User: The target is a lipocalin-like domain-containing protein from Spirosoma.

Target sequence: MKKRYALLVLVTLAFAACSKKSDVTPADPATVVAGTYAMTNLRYDSAGVSVYNITLPANSISGTIVARRDSATVIYTTYTIKQTGYSDYNDTFGQLKLQGTTAPYDIYYGANKVGTTDGKTFTIDYSYTDQGTTYREVYAGQKQ

Starting minibinder: QRSSSRAERALLIVVRYLAPEMGLEISDEEELEEIAEEVKEFFRENPDFTQEEVKEKIAEIKSR

A model of the two together, with the target as the first chain:
Amino acid sequence: MKKRYALLVLVTLAFAACSKKSDVTPADPATVVAGTYAMTNLRYDSAGVSVYNITLPANSISGTIVARRDSATVIYTTYTIKQTGYSDYNDTFGQLKLQGTTAPYDIYYGANKVGTTDGKTFTIDYSYTDQGTTYREVYAGQKQ
Amino acid sequence: QRSSSRAERALLIVVRYLAPEMGLEISDEEELEEIAEEVKEFFRENPDFTQEEVKEKIAEIKSR
Repeated sequence: MKKRYALLVLVTLAFAACSKKSDVTPADPATVVAGTYAMTNLRYDSAGVSVYNITLPANSISGTIVARRDSATVIYTTYTIKQTGYSDYNDTFGQLKLQGTTAPYDIYYGANKVGTTDGKTFTIDYSYTDQGTTYREVYAGQKQ
Repeated sequence: QRSSSRAERALLIVVRYLAPEMGLEISDEEELEEIAEEVKEFFRENPDFTQEEVKEKIAEIKSR
């Protein structure tokens, strides 16, 4: 009585498309934050003196911040500066930790709080000392 | 020559941004890196600098 065509459960096993329904679960912080942000501000200070502080995009210069999800609370952050007449400049903050259960999240580079993000805006404001001089780098962006 | 410090790398962006305001074109990457290194030294030696002095320093180095 068993027909081999009873194994045609292939028609009923269209569950290969089920992956489209996995977005009901509340997103973790890194999922909320992950994406590409168009830079809106770029600032550089040396010894407490603002060398420049500009709103982007300007006529010749623009930038992006990219946050990639590495785990539930960790992103990998890179940034690119594009400028007419120059090759793209690419650099990284590497892995940054998101702290908080809901947006907005604090951003940590090791033990140092270096910024904030709510997944719609993204701001790094990082100060450090190099050979006795204090520098400050600010990168801010709006999610595309 | 390649900059390894974060300060020197960020200064590349500073130099690239300020040069056009002075009508300078600095498209050679090694030259940009050398200028950025000298500007970093300028900051160390002149902590009360102004942005105009930074522009003047970039122009001085470029004119060599």

Advisor: All structures and outcomes here are computed predictions of the binding interface, not measurements.

User: Round 1 makes Ile13Leu, Arg16Asp and Phe49Tyr in the binder. On the target, Ile13 packs against Ile81 and Tyr89, Arg16 engages Gln83, Tyr86 and Ser87, and Phe49 rests on Ser46, Val49 and Val51. What happens?

Advisor: The variant is predicted to bind far worse, so the starting design remains the running best. No reliable bound arrangement emerges. A short, negative aspartate may be unable to replace arginine's reach, but any of the mutations could be responsible.

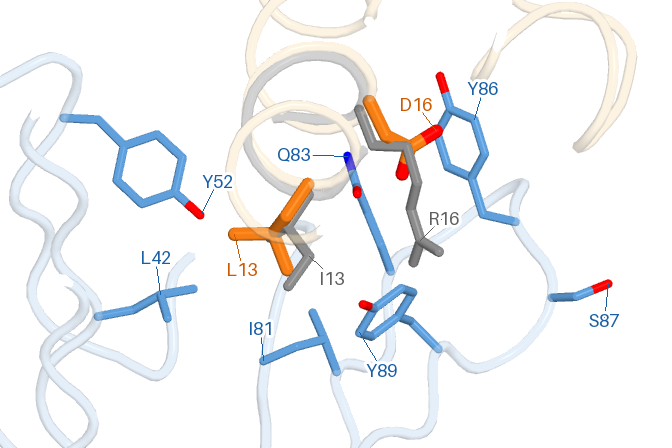
Arg16Asp and Ile13Leu, overlaid on the earlier design's pose near target Ile81, Gln83, Tyr86 and Tyr89, with old side chains gray, new ones orange and target residues blue. Each close-up shows one of several predicted models, with close polar atoms joined by dashes; the discussion ignores those that don't recur across predictions.

User: Round 2 is Lys40Tyr, in the binder's second helix, where the lysine forms a salt bridge with target Asp130.

Advisor: This is predicted to improve binding and becomes the running best. Tyr40 hydrogen-bonds to Asp130, while binder Glu29, Arg44 and Pro47 gain hydrogen bonds elsewhere and Phe43 and Phe49 lose some packing. The stiffer tyrosine may seat the helix better while still satisfying the aspartate.

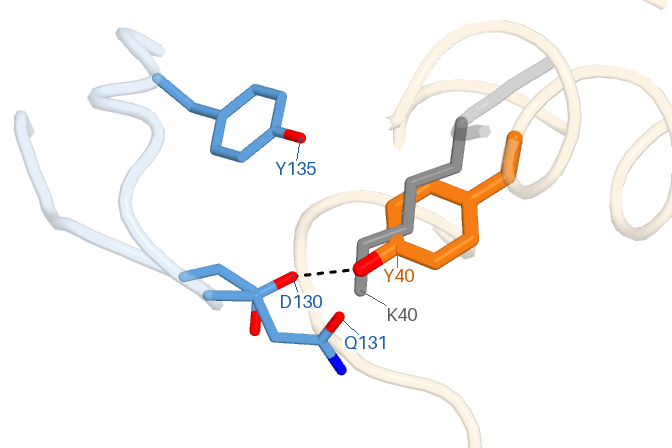
Lys40Tyr beside target Asp130, Gln131 and Tyr135.

User: Round 3 tries Glu29Gln in the same helix. Glu29 hydrogen-bonds to the side chain and backbone of target Ser87.

Advisor: Predicted binding is essentially unchanged, and Glu29 stays. The glutamine makes no lasting contact, which suggests those hydrogen bonds contribute little.

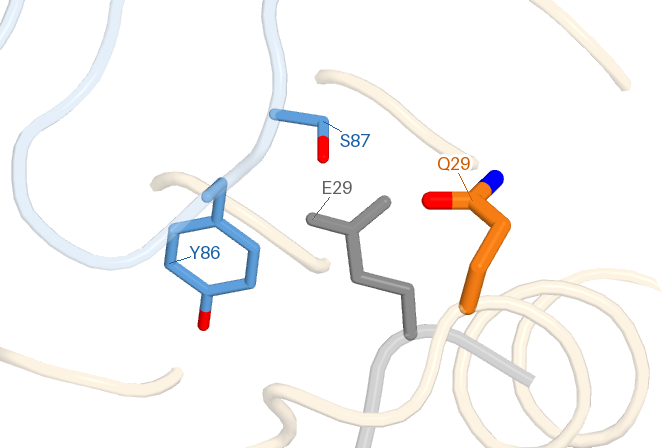
Glu29Gln near target Tyr86 and Ser87.

User: Round 4 combines Tyr17His, Pro20Val and Gln51Ile. Tyr17 packs against target Tyr52, Ile54 and Ile61, Pro20 grazes Gln83 and Tyr86, and Gln51 hydrogen-bonds to the backbone of Val51.

Advisor: The set is computed to be neutral and is not kept. His17 hydrogen-bonds to target Tyr52 but loses Ile54, Val20 packs against Tyr86, and Ile51 gives up the backbone bond. Gains and losses may cancel.

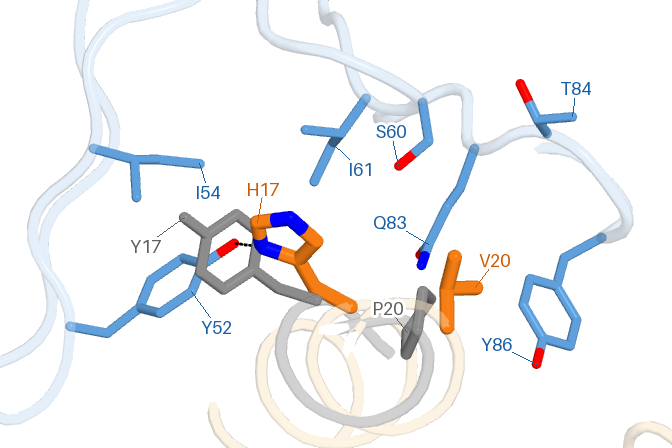
Tyr17His and Pro20Val among target Tyr52, Ile54, Ile61 and Tyr86.

User: Round 5 brings Arg16Lys, Asp28Ser and Phe49Ala. Arg16 contacts target Gln83, Tyr86 and Ser87, Asp28 is a loop residue with no stable partner, and Phe49 packs against Ser46 and Val51.

Advisor: Together they are predicted to destabilize the complex severely, and the running best stands. The binder has no dependable placement. Removing the Phe49 ring is a plausible cause, though it is not tested alone.

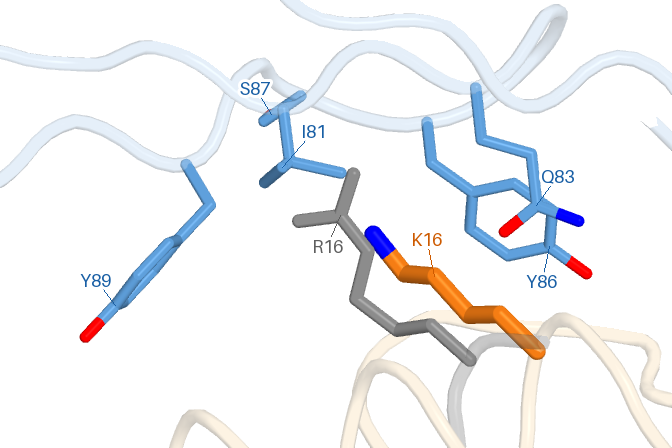
Arg16Lys near target Gln83, Tyr86 and Ser87.

User: What about Pro20Asn in round 6? This proline, in the binder's first helix, only brushes target Gln83 and Tyr86.

Advisor: The variant is predicted to bind better and is the new running best. Asn20 hydrogen-bonds to the backbone of target Thr84, and binder Arg16 gains packing against Gln83. Unlike proline, asparagine can donate a hydrogen bond, which probably suits this target loop.

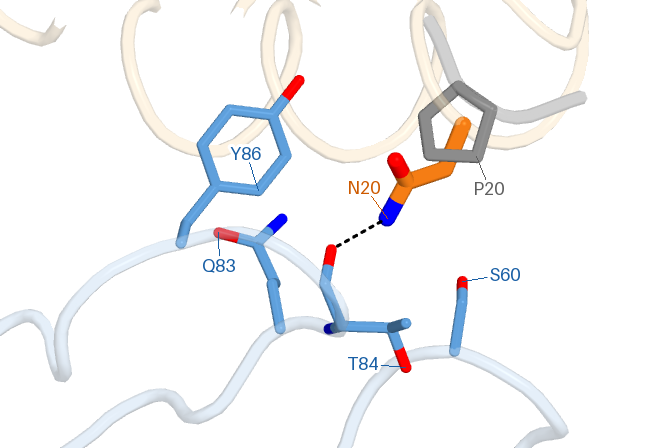
Pro20Asn beside target Gln83, Thr84 and Tyr86.

User: Round 7 is Ile26Met, in a binder loop that lightly touches target Tyr86.

Advisor: Predicted binding hardly moves, so Ile26 stays. Methionine is just as peripheral, and the contacts binder Glu29 gains with target Tyr86 and Ser87 bring no clear benefit.

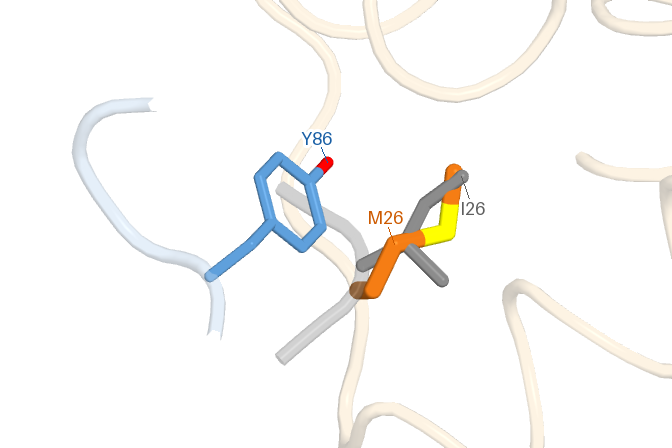
Ile26Met near target Tyr86.

User: Round 8 tries Arg44Tyr in the binder's second helix. Arg44 packs against target Gln131 and hydrogen-bonds to it.

Advisor: This is computed to be strongly unfavorable and is dropped. Tyr44 keeps both interactions, and binder Ser5 gains a hydrogen bond to target Asp130, so the contacts do not explain the loss.

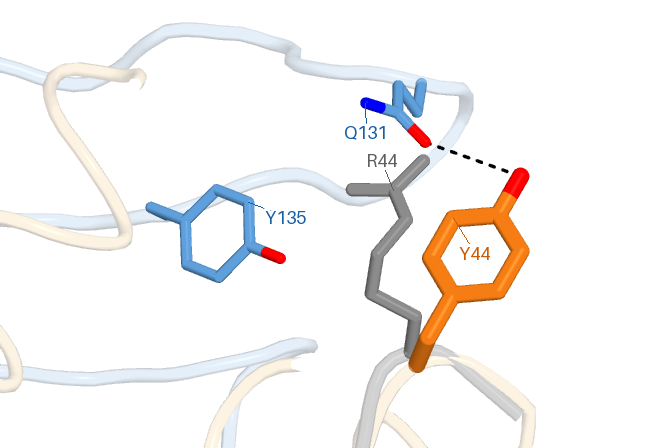
Arg44Tyr beside target Gln131 and Tyr135.

User: Round 9 is Ala10Gly, in the first helix, where the alanine packs against target Tyr44 and Glu137.

Advisor: No real change in binding is predicted, and Ala10 remains. Glycine makes only faint contact, binder Arg6 loses its salt bridge to target Glu137, and Arg16 loses a hydrogen bond to Gln83. Binder Glu29 gains contacts with Ser87. The methyl group seems dispensable.

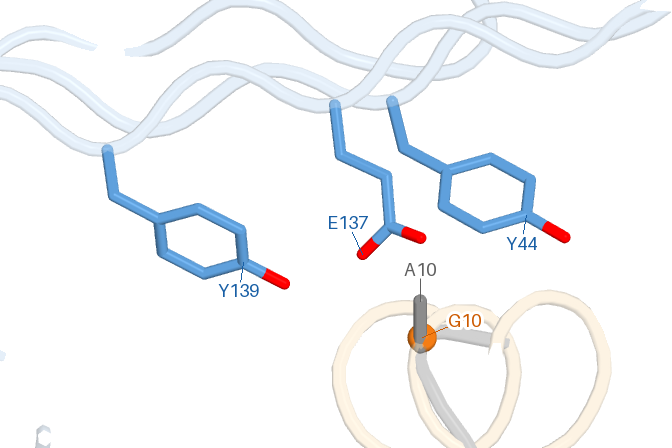
Ala10Gly near target Tyr44, Glu137 and Tyr139.

User: In round 10, Arg9Lys changes a first-helix residue that forms a salt bridge with target Asp91.

Advisor: The swap is computed to be neutral and is not carried forward. Lys9 loses the bridge and merely skims target Tyr89, so that charge pair appears to matter little.

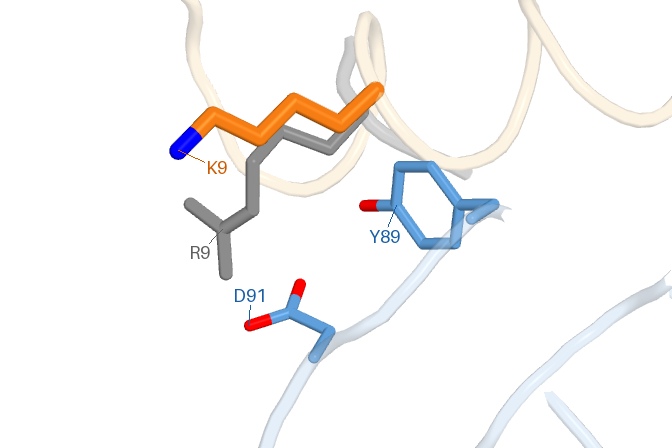
Arg9Lys near target Tyr89 and Asp91.

User: Round 11 makes Arg44Gln, again replacing the arginine that packs against and hydrogen-bonds to target Gln131.

Advisor: It is predicted to bind about as well, leaving the running best in place. Gln44 hydrogen-bonds to target Thr133 and Tyr135 instead, while other contacts come and go. Given the tyrosine result, this position may prefer a flexible polar side chain, charged or not.

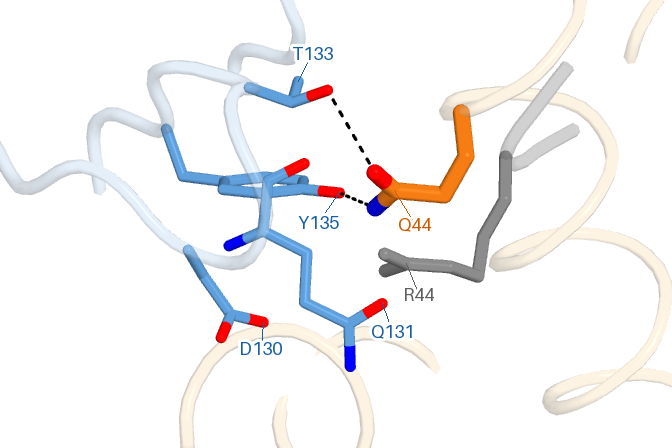
Arg44Gln among target Asp130, Gln131, Thr133 and Tyr135.

User: Round 12 joins Ile13Asn, Arg16Lys and Arg44Gln. Ile13 packs against target Ile81 and Tyr89, Arg16 touches Tyr86 and hydrogen-bonds to Gln83 and Ser87, and Arg44 contacts Gln131.

Advisor: The combination is predicted to stabilize the complex, and all three mutations enter the running best. Asn13 keeps the packing, and the backbones of Asn13 and binder Tyr17 gain hydrogen bonds to target Gln83. Lys16 packs against Gln83 and Tyr86 without arginine's hydrogen bonds, while Gln44 makes only slight contact.

The first helix may settle better against Gln83, but no single mutation can take the credit. The result also suggests that Lys16 alone does not explain round 5.

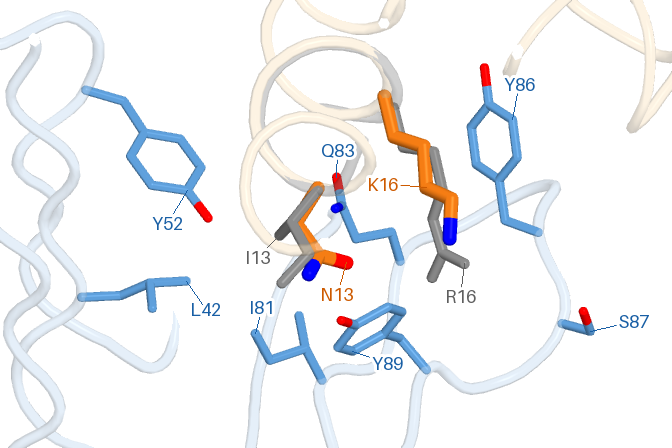
Arg16Lys and Ile13Asn near target Ile81, Gln83, Tyr86 and Tyr89.

User: Round 13 makes Arg6Leu, Tyr17Glu and Pro47Met. Arg6 packs among target Phe93, Tyr126 and Tyr128, hydrogen-bonds to Tyr79 and Thr92, and pairs with Glu137. Tyr17 lies against Tyr52, Ile54 and Ile61, and Pro47 grazes Ala47.

Advisor: These are predicted to impair binding greatly and are discarded. No trustworthy pose is found. Leucine cannot supply arginine's polar interactions, and glutamate brings charge to a hydrophobic patch, so either or both could be the cause.

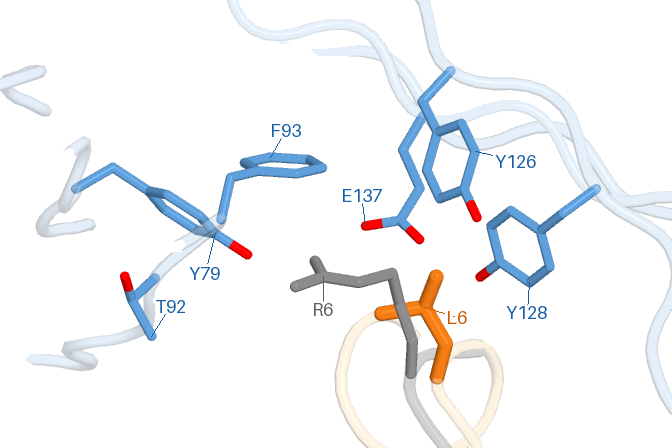
Arg6Leu, overlaid on the earlier design's pose, among target Tyr79, Phe93, Tyr126, Tyr128 and Glu137.

User: Round 14 repeats Ala10Gly on the current running best, where Ala10 still packs against target Tyr44 and Glu137.

Advisor: Once more, predicted binding is about the same, and alanine stays. Glycine loosens the local packing, and binder Arg6 again loses its salt bridge to target Glu137. That bridge by itself therefore seems nonessential.

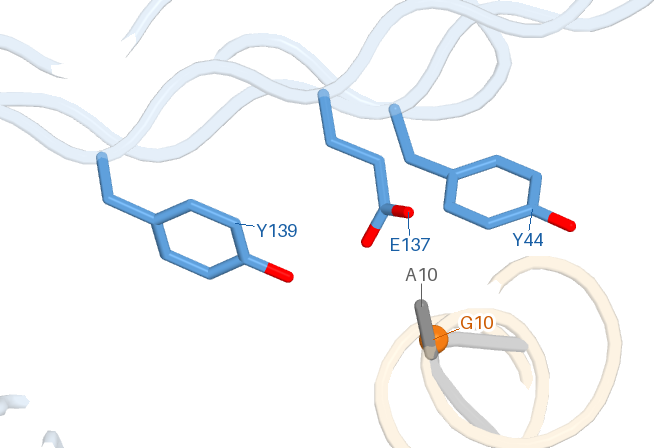
Ala10Gly beside target Tyr44, Glu137 and Tyr139.

User: Round 15 combines Asn20Tyr, Ile26Leu and Phe49Leu. Asn20 hydrogen-bonds to the backbone of target Thr84, Ile26 brushes Tyr86, and Phe49 packs against Ser46, Val49 and Val51.

Advisor: The variant is predicted to bind worse and is set aside. Tyr20 packs against target Ser60 and Thr84 without the hydrogen bond, Leu26 stays marginal, and Leu49 scarcely reaches the valines. Binder Asn13 also loses contact with target Ile81 and Gln83. The changes at 20 and 49 are the likelier causes, but cannot be separated.

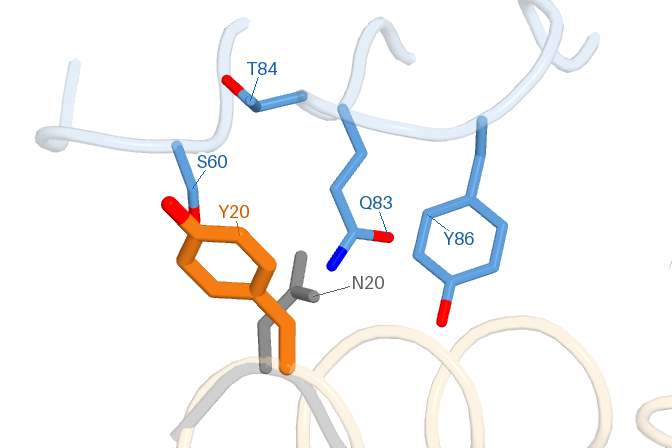
Asn20Tyr near target Ser60, Gln83, Thr84 and Tyr86.

User: Round 16 is Ala10Gln, at the alanine facing target Tyr44 and Glu137.

Advisor: This is computed to be unfavorable, so Ala10 is retained. Gln10 keeps the packing and adds hydrogen bonds to target Tyr79, Tyr89 and Tyr139. However, binder Ala7 loses its hydrogen bond to Tyr44 and its packing against Tyr128, and Ser5 loses its bond to Asp130. Since glycine is tolerated, the larger side chain probably nudges the helix out of place.

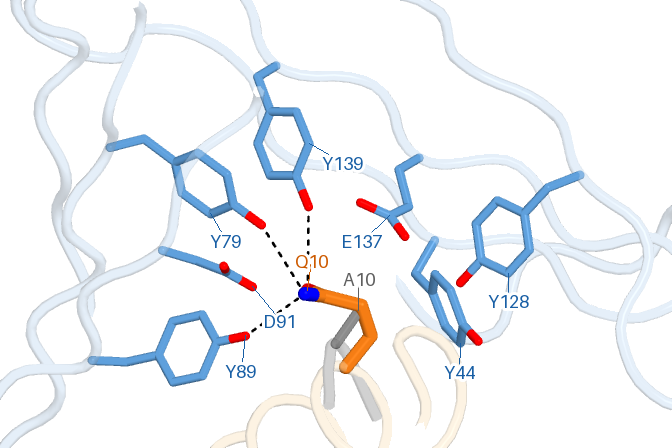
Ala10Gln among target Tyr44, Tyr79, Tyr89, Glu137 and Tyr139.

User: Round 17 tries Phe43Trp in the second helix. Phe43 packs against target Tyr44, Ser46 and Val51.

Advisor: The mutation is predicted to impair binding and is not kept. Trp43 preserves that packing, reaches target Tyr135 and hydrogen-bonds to Ser46, but binder Ser5, Ala7 and Ala10 each lose a contact. The bigger ring may gain its contacts at the first helix's expense.

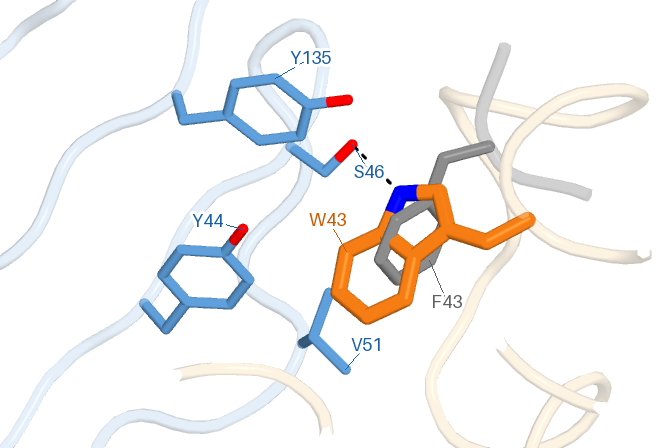
Phe43Trp among target Tyr44, Ser46, Val51 and Tyr135.

User: Which design is best overall?

Advisor: The one from round 12, which carries Ile13Asn, Arg16Lys, Pro20Asn, Lys40Tyr and Arg44Gln. It is predicted to bind far better than the starting design, with a confidently modelled interface.

Final sequence: QRSSSRAERALLNVVKYLANEMGLEISDEEELEEIAEEVYEFFQENPDFTQEEVKEKIAEIKSR

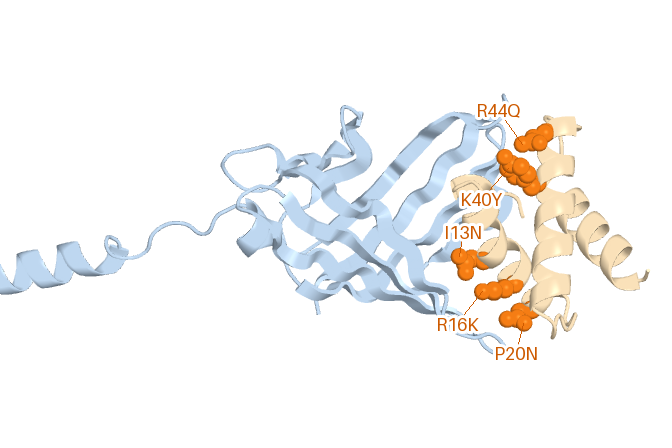
The final complex, with the target pale blue, the binder pale orange and side chains that differ from the start as orange spheres.

User: What does this target want from a binder?

Advisor: The predictions favor a first helix seated closely against the target's tyrosine-rich strands. Binder Arg6 fills an aromatic, polar site near target Glu137, small residues at 7 and 10 appear to allow a close approach, and a ring at 17 covers target Tyr52 and its neighboring isoleucines. The evidence for positions 6 and 17 comes from contacts and combined mutations only.

Binder Asn20, bonding to target Thr84, and Tyr40, bonding to Asp130, are each favored individually, while Asn13, Lys16 and Gln44 are favored as a set. Phenylalanine suits binder positions 43 and 49 beside target Ser46 and Val51, although 49 is never changed alone. Binder positions 9, 26 and 29 tolerate conservative swaps.

The predictions argue against glutamine at 10, tryptophan at 43 and tyrosine at 44. Added hydrogen bonds do not appear to pay when they disturb the seating of the first helix.